**Sequence changes in a nanobody modelled against the bacterial antitoxin RelB**

The surface that this binder covers is a basic helical face, rich in lysine and arginine, beside a small greasy patch formed by strands and the neighbouring helix. It belongs to the target, the addiction module antitoxin RelB from bacteria. The binder is a single-domain antibody (nanobody) that reaches this surface with its three variable loops, CDR1, CDR2 and CDR3. Every structure, contact and binding effect described here is computed, not measured in an experiment. Residues are numbered sequentially along each chain, and target residues are always labelled as such.

Target sequence, RelB: MEVRYSIALHPSVHKEDLPKLDKMWRRKIRDSVRSKLTTAPELFGVPLRQTLGGLRKLRVGDYRVIYQIEKKVVQILIISHRSVVYKDILKRIH

Starting nanobody sequence: QVQLVESGGGLVQVGGSLRLSCVVSGSTFRFADIGWYRQAPGKRREMVADIDAESDTKYAGSVKGRFTISRDNAKKTSYLQMNNVKPEDTGVYYCRLDSWNEYWGQGTQVTVSS

The two are predicted to dock like this:
């Protein structure tokens, strides 16, 4: 598929989320985001509901990437373990 | 806006040395991989050297032992030290930033002459 979107990170993803990941998971998540979300972010991620409406979720193993599509930019809001991702995103966006 | 600027290219005699630099602006550098690629006239662009965020390196067989890639995270800069250059090293050398997005520099010309 053709690259049609760029990736932007919420500052806390770079400052807080990425340092917590080991090298292997950082690479695996980055590679999945690049291959899927730069081409068809509306197909590969699933929409979230209710208070998180307008956001989407991509699964990478036990990790979740929550993002928003704004024109030609995919805004990555959080990268977190599935067990805490919903709690953590609610804290980050408020 | 992300920008990669290569410099240090030029004319160098066979057996000589040259140091290329790639300065990155507008992007975080810490978790990115940096690569150097080259394209000779009539050929496809090929990987020359790569250095990852942990400073582990890879080289094309044709340059191993002669070229050294390095990085300076504080300066957001990668260097390619080219020693014992050969005529087949002639080409345009490009820097590649492999991050959440892929970025390329404009290239710098290296010409090896006898």
């Amino acid at each position: 598929m053709e690259v049609r979107y760029s990736i932007a990170l919420h500052p806390s993803v770079h400052k807080e989320d990425l340092p917590k990941l080991d090298k292997m998971w950082r690479r695996k998540i980055r590679d999945s985001v690049r291959s899927k979300l730069t081409t068809a972010p509306e197909l590969f991620g699933v929409p979230l509901r209710q208070t998180l409406g307008g956001l989407r979720k991509l699964r990478v193993g036990d990790y979740r990437v929550i993002y928003q599509i704004e024109k030609k930019v995919v805004q990555i809001l959080i990268i977190s373990h599935r067990s805490v991702v919903y709690k953590d995103i609610l804290k980050r966006i408020h | 806006q992300v920008q990669l600027v290569e410099s240090g290219g030029g004319l160098v005699q066979v057996g000589g040395s040259l140091r290329l630099s790639c300065v990155v602006s507008g992007s975080t550098f810490r978790f990115a991989d940096i690569g150097w690629y080259r394209q000779a006239p009539g050929k496809r662009r090929e990987m020359v050297a790569d250095i990852d965020a942990e400073s582990d390196t890879k080289y094309a067989g044709s340059v191993k032992g002669r070229f050294t890639i390095s990085r300076d995270n504080a300066k957001k800069t990668s260097y390619l030290q080219m020693n014992n250059v050969k005529p087949e090293d002639t080409g345009v050398y490009y820097c590649r930033l492999d991050s959440w997005n892929e970025y390329w520099g404009q290239g710098t010309q290296v010409t090896v002459s006898s």

In the starting model, CDR1 places T28 on target H14, F31 against target H14, L18, P19 and R26, and D33 in salt bridges with target R27 and R30. In CDR2, the acids D52, E54 and D56 face target K23, with D52 also reaching target R27 and E54 target R26. In CDR3, D98 pairs with target R34, and the backbones of D98 and S99 hydrogen bond to target R30 and R34. W100 fills the greasy patch around target I7, L9, L18, I29, V33 and I79, and N101 packs on target S6 and I7 while its side chain hydrogen bonds to the backbone of I7. R96 sits near target R34, a like charge. This design is the first parent sequence.

The R30V+F31L+D33H variant is expected to bind the target much less tightly than the parent sequence. All three swaps are in CDR1. R30 only grazes target H14 and P19, whereas F31 and D33 make the loop's main contacts. The model finds no reliable placement for the variant, so new contacts cannot be read. One inference is that losing an aromatic ring and an acid together weakens the loop's hold on a greasy and basic surface. The parent sequence is unchanged.

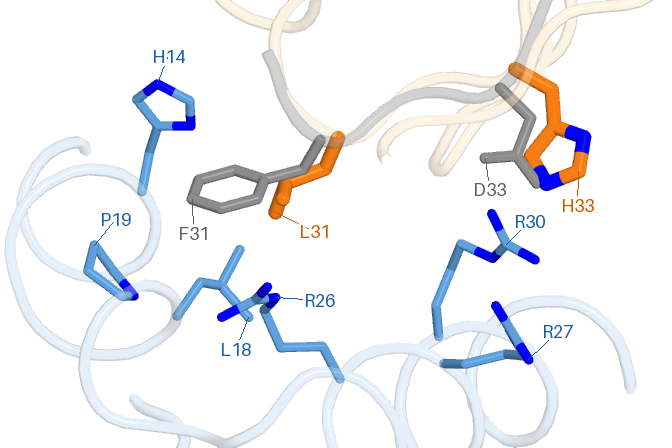
F31L and D33H in close-up, with the old side chains gray, the new ones orange and target residues H14, L18, P19, R26, R27 and R30 blue. Here and below, any dashes link polar atoms that lie close in one sampled model; the text goes by what most predictions agree on, which may be fewer bonds.

In terms of binding, D98Q+S99G+N101Y is predicted to be a large step backward from the parent sequence. These CDR3 swaps remove the acid that pairs with target R34 and replace the asparagine that holds the backbone of target I7. The variant's pose is too uncertain to show what takes their place. Losing the negative charge of D98 beside target arginines may contribute, but the three effects cannot be separated. The parent sequence stays.

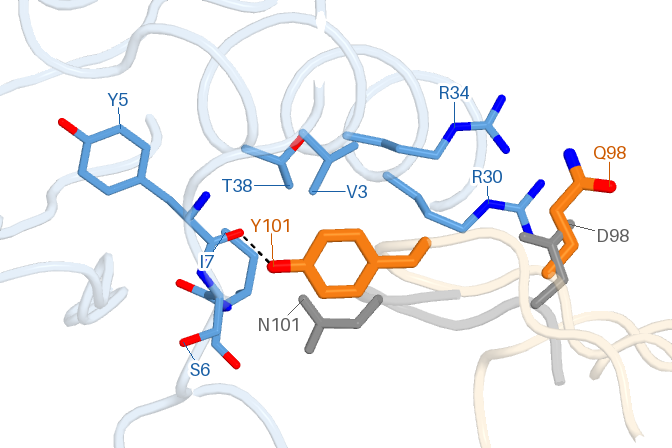
N101Y and D98Q in close-up, with target residues V3, Y5, S6, I7, R30, R34 and T38.

Engineered into the parent sequence, the F31E+D52E+N101L swaps are predicted to loosen binding to the target sharply. F31 loses its ring, D52 keeps its charge on a longer side chain, and N101 loses its polar group. Again the modelled pose cannot be trusted in detail. A likely contributor is E31, which puts a charge where F31 had packed on target L18 and P19. The variant is not carried forward.

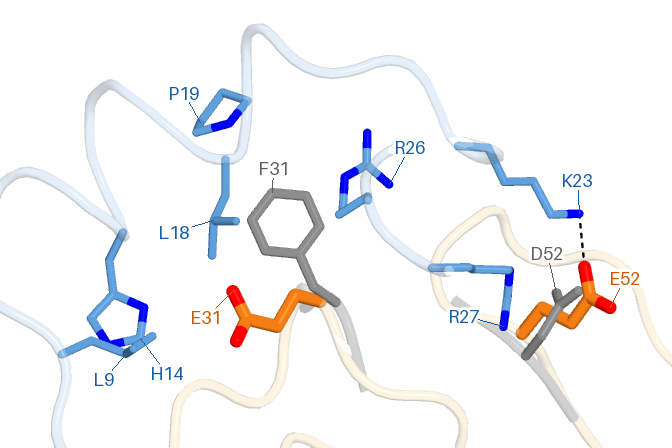
F31E and D52E in close-up, with target residues L9, H14, L18, P19, K23, R26 and R27.

The T28F+D52E+E54D variant is predicted to bind the target less tightly than the parent sequence. F28 has no steady partner, so the CDR1 contact with target H14 is gone. E52 keeps both salt bridges, to target K23 and R27, while D54 keeps target K23 but drops the salt bridge with R26. The lost contacts are consistent with the result, though no single swap can be blamed. The parent sequence remains.

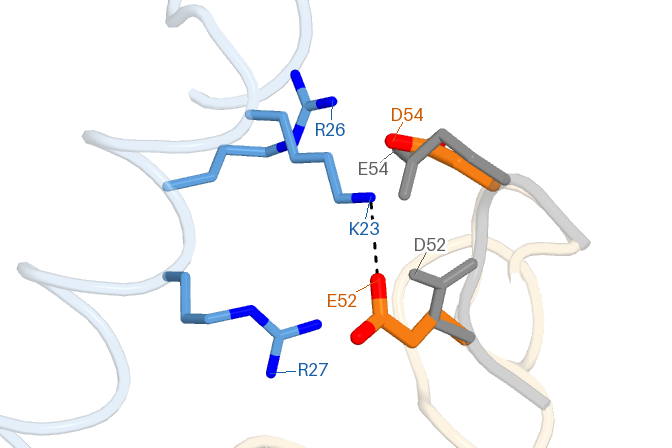
E54D and D52E in close-up, with target residues K23, R26 and R27.

In terms of binding, D52R+N101D is predicted to be a step backward from the parent sequence. R52 lies against target R27, a like charge, in place of the salt bridges D52 made with target K23 and R27. E54 and D56 also lose their salt bridges with K23. D101 gains one with target R4 but gives up N101's contacts with S6 and I7. Repulsion between R52 and the basic helix is a reasonable inference for part of the loss. The parent sequence is kept.

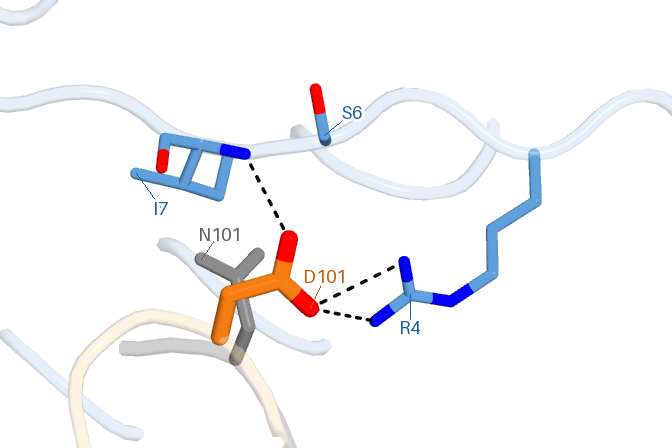
N101D in close-up, with target residues R4, S6 and I7.

Engineered into the parent sequence, the N101R swap is predicted to loosen binding to the target. It is tested alone, so the effect belongs to this position. N101 had packed on target S6 and I7 and hydrogen bonded to the backbone of I7; R101 merely brushes target V3 and R34. Nearby, W100 loses contact with target I29 and I79, and E54 loses its salt bridge with K23. A long, positively charged side chain probably cannot replace the compact polar one here. The swap is set aside.

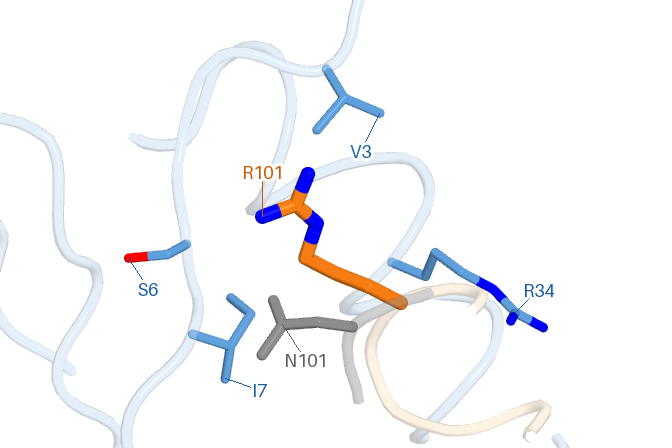
N101R in close-up, with target residues V3, S6, I7 and R34.

The D52E variant is predicted to bind the target more tightly than the parent sequence. This single CDR2 swap keeps the negative charge and lengthens the side chain. D52 had bridged target K23 and R27; E52 holds K23 only, while E54 picks up a salt bridge with R27. The gain may reflect the acids being shared differently across the basic helix. D52E is carried forward, and the parent sequence now has E52.

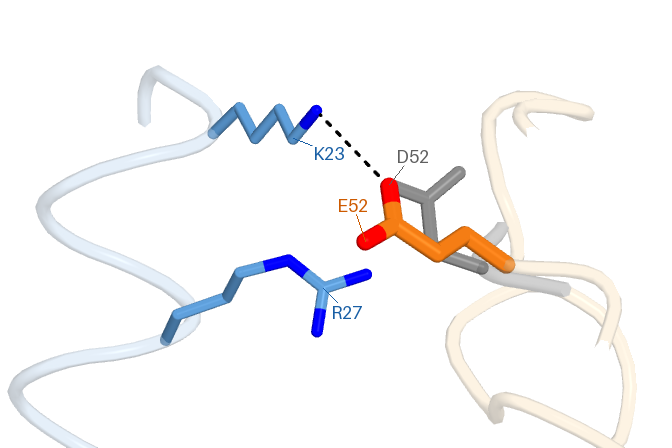
D52E in close-up, with target residues K23 and R27.

In terms of binding, A53N+W100Y is predicted to be an improvement over the parent sequence. In CDR2, A53 hardly meets target R27, while N53 hydrogen bonds to it. In CDR3, Y100 keeps the packing on target I7, L9, R30 and V33 but gives up L18 and I79. E52 and E54 lose their salt bridges with K23 and R27, respectively, and R96 moves away from target R34. The contact changes point both ways and do not clearly explain the gain, nor can it be assigned to one swap. Both are carried forward.

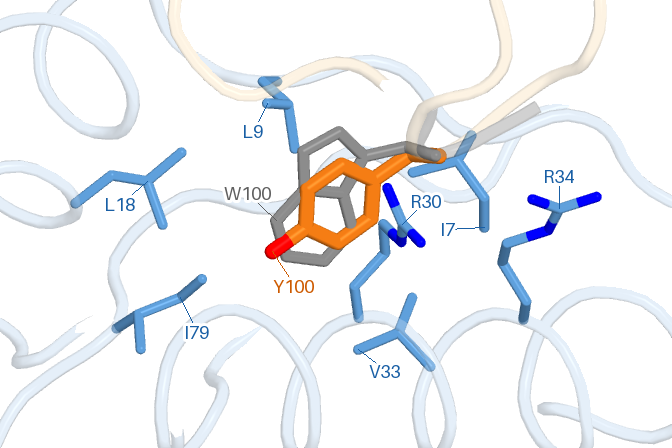
W100Y in close-up, with target residues I7, L9, L18, R30, V33, R34 and I79.

Engineered into the parent sequence, the F31W+D33E+E54N swaps are predicted to loosen binding to the target sharply. W31 is a larger aromatic, E33 a longer acid, and N54 an uncharged replacement for the acid that pairs with target R26 and packs on K23. No dependable pose emerges. Loss of charge at position 54 may matter, but the model cannot isolate it. The parent sequence stands.

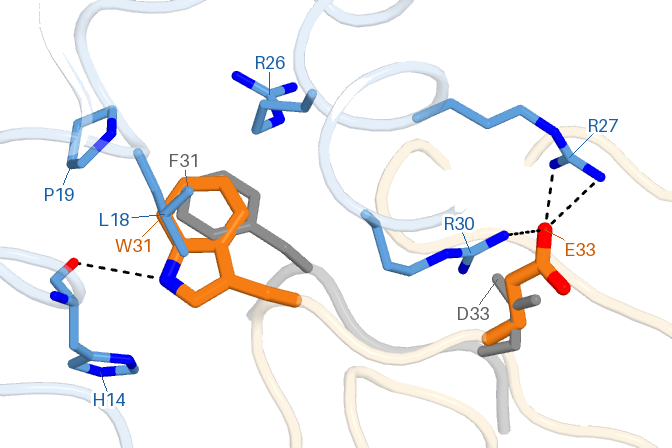
F31W and D33E in close-up, with target residues H14, L18, P19, R26, R27 and R30.

The F29L+E54I variant is predicted to bind the target less tightly than the parent sequence. F29 has only a marginal contact with target H14, and L29 has none that persists. I54 loses the packing on target K23 and the salt bridge with R26. E52 gains a salt bridge with R27, but N53 loses its hydrogen bond there. An uncharged, greasy side chain at position 54 is plausibly a poor match for lysine and arginine. The parent sequence stays.

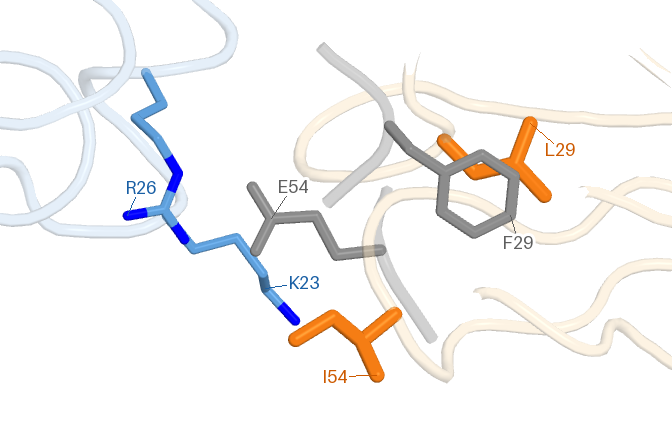
E54I and F29L in close-up, with target residues K23 and R26.

In terms of binding, D33Y is predicted to be a large step backward from the parent sequence. This is a lone swap. D33 forms salt bridges with target R27 and R30; Y33 still packs on both but carries no charge to pair with them. N53 also loses its bond to R27, E54 its packing on K23, and the D98 backbone its bond to R30. The likely reason is the missing negative charge between two arginines. D33 is retained.

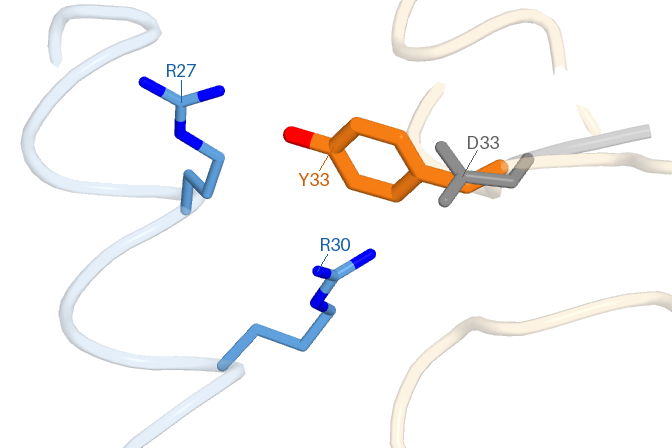
D33Y in close-up, with target residues R27 and R30.

Engineered into the parent sequence, the R30K+F31W swaps are predicted to loosen binding to the target sharply. Yet W31 keeps all of F31's packing on target H14, L18, P19 and R26 and adds hydrogen bonds to H14. E52 and D56 also gain salt bridges, while N53 loses its bond to R27. The contacts therefore do not explain the size of the drop. Neither swap is kept.

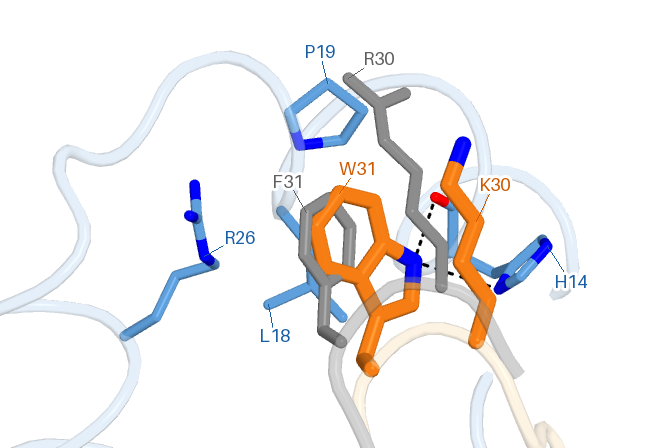
F31W and R30K in close-up, with target residues H14, L18, P19 and R26.

The D33E+S99G+Y100F variant is predicted to bind the target less tightly than the parent sequence. E33 keeps the salt bridge with target R30 but not R27. G99 preserves the backbone hydrogen bond to R34, and F100 keeps Y100's packing while adding L18. Elsewhere, N53 loses R27 and E54 loses both K23 and R26. The weaker CDR1 and CDR2 contacts with basic residues may account for the result. The parent sequence is unchanged.

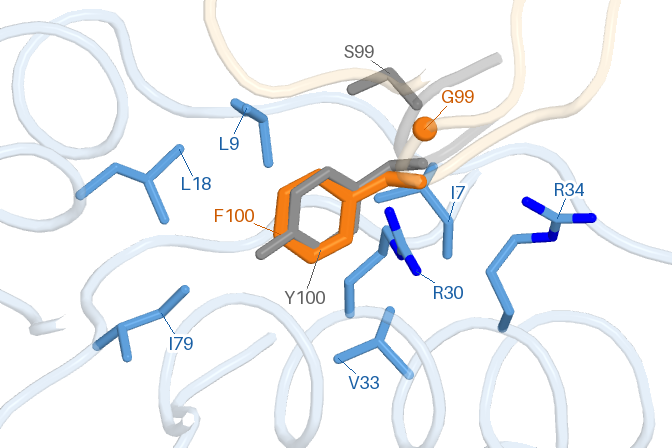
Y100F and S99G in close-up, with target residues I7, L9, L18, R30, V33, R34 and I79.

In terms of binding, F31N+D33T is predicted to be a large step backward from the parent sequence. The pair replaces an aromatic ring and an acid with small, uncharged polar side chains. The model offers no settled pose, but the swaps remove the chemistry that had matched target L18 and P19 on one side and R27 and R30 on the other. That is a plausible reason, with the two contributions inseparable. F31 and D33 remain.

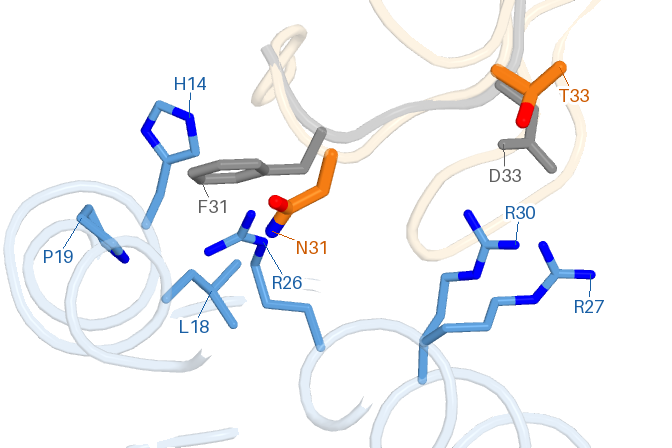
F31N and D33T laid onto the earlier design's pose, with target residues H14, L18, P19, R26, R27 and R30.

Engineered into the parent sequence, the E52D+E54D swaps are predicted to loosen binding to the target sharply. On paper the CDR2 contacts look richer: D52 bridges target K23 and R27, where E52 had no steady partner, D54 bridges K23 and R26, and D56 regains K23. Only N53's hydrogen bond to R27 disappears. These contacts leave the loss unexplained. The parent sequence keeps both glutamates.

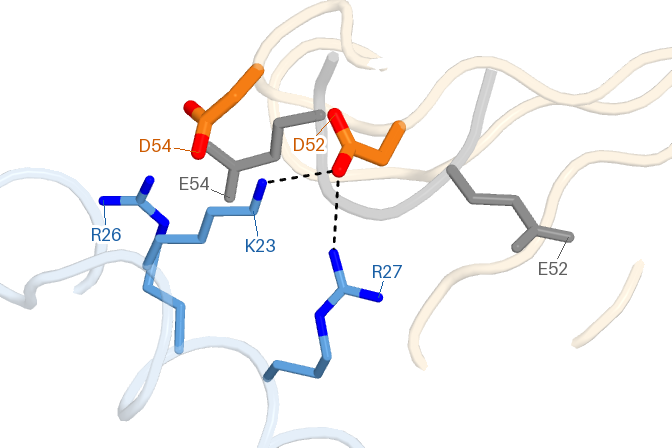
E54D and E52D in close-up, with target residues K23, R26 and R27.

The E52D+D98Y+S99H variant is predicted to bind the target more tightly than the parent sequence. D52 again bridges target K23 and R27, and D56 regains K23. Y98 gives up D98's salt bridge with R34 but packs on target R30 and R34 and hydrogen bonds to D31. H99 packs on L9 and hydrogen bonds to H14, while the Y100 backbone now bonds to R34. N53 loses its bond to R27. Aromatic side chains that also carry polar groups may suit this mixed surface, though the three swaps are not separated. All are carried forward.

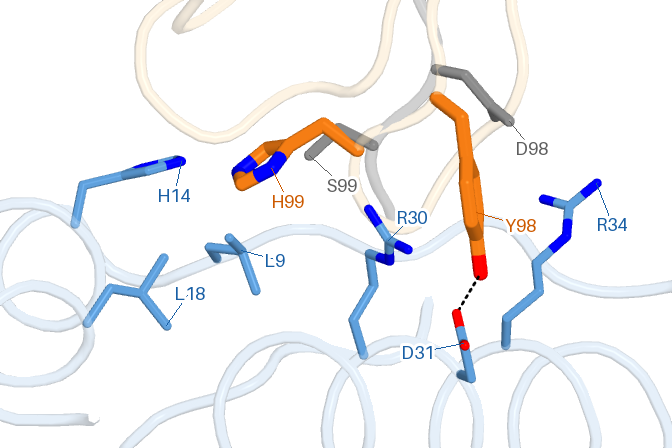
D98Y and S99H in close-up, with target residues L9, H14, L18, R30, D31 and R34.

In terms of binding, N53E+Y100M+N101S is predicted to be a large step backward from the parent sequence. E53 gains a salt bridge with target R26, and E54 one with K23. In CDR3, however, M100 loses L9 and the backbone bond to R34, and S101 only skims S6 and I7 without N101's bond to the I7 backbone. The weaker CDR3 contacts plausibly outweigh the added charge pairs. The parent sequence stays.

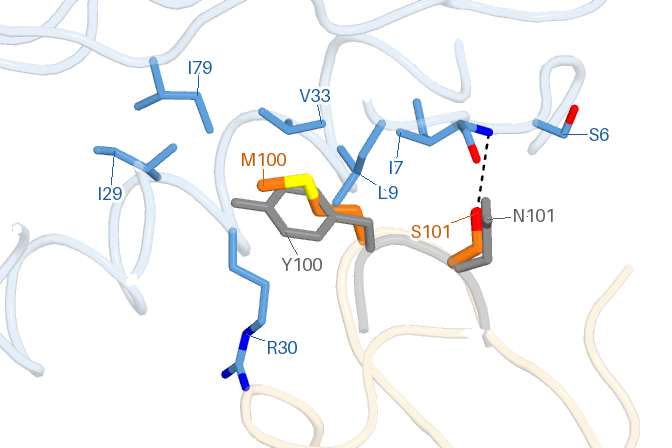
Y100M and N101S in close-up, with target residues S6, I7, L9, I29, R30, V33 and I79.

The best design overall is therefore the parent sequence left by E52D+D98Y+S99H. It differs from the starting nanobody by A53N, D98Y, S99H and W100Y, with position 52 back to aspartate, and its predicted binding is far stronger than the start's.

Final nanobody sequence: QVQLVESGGGLVQVGGSLRLSCVVSGSTFRFADIGWYRQAPGKRREMVADIDNESDTKYAGSVKGRFTISRDNAKKTSYLQMNNVKPEDTGVYYCRLYHYNEYWGQGTQVTVSS

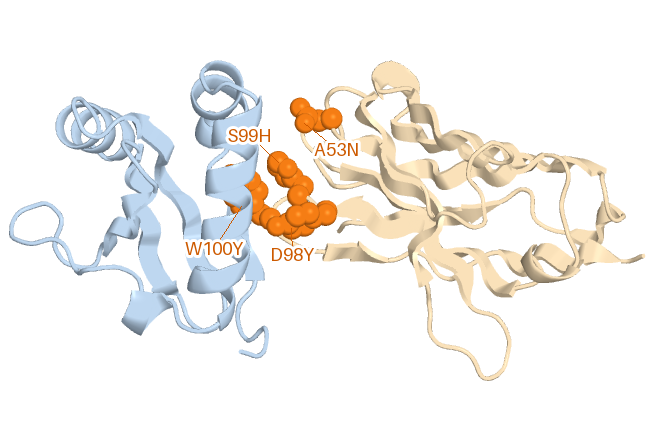
The whole final complex, with the target pale blue, the binder pale orange and the side chains that differ from the start shown as orange spheres.

Taken together, the predictions favor a binder that sets acids against the target's basic helix and polar aromatics against its mixed edge. Position 33 wants an acid, best kept as aspartate: D33Y alone is costly, and glutamate appears only in combinations that lose. Position 52 also wants an acid, and either length can serve, since D52E helps alone and E52D sits within a later gain. Position 54 favors glutamate; aspartate, asparagine and isoleucine all occur in losing combinations, although aspartate's contacts do not show why.

Phenylalanine is the safest choice at position 31, because leucine, glutamate, asparagine and tryptophan all fall in losing combinations. Position 100 favors tyrosine, with phenylalanine and methionine less promising, and Y98 and H99 work as part of a winning set. Position 101 favors asparagine, whose side chain holds the backbone of target I7; arginine there is unfavorable on its own. What to avoid is positive charge facing the target's lysines and arginines, loss of the acid at position 33, and trust in contact counts alone, since some variants with richer contacts are still predicted to bind less well.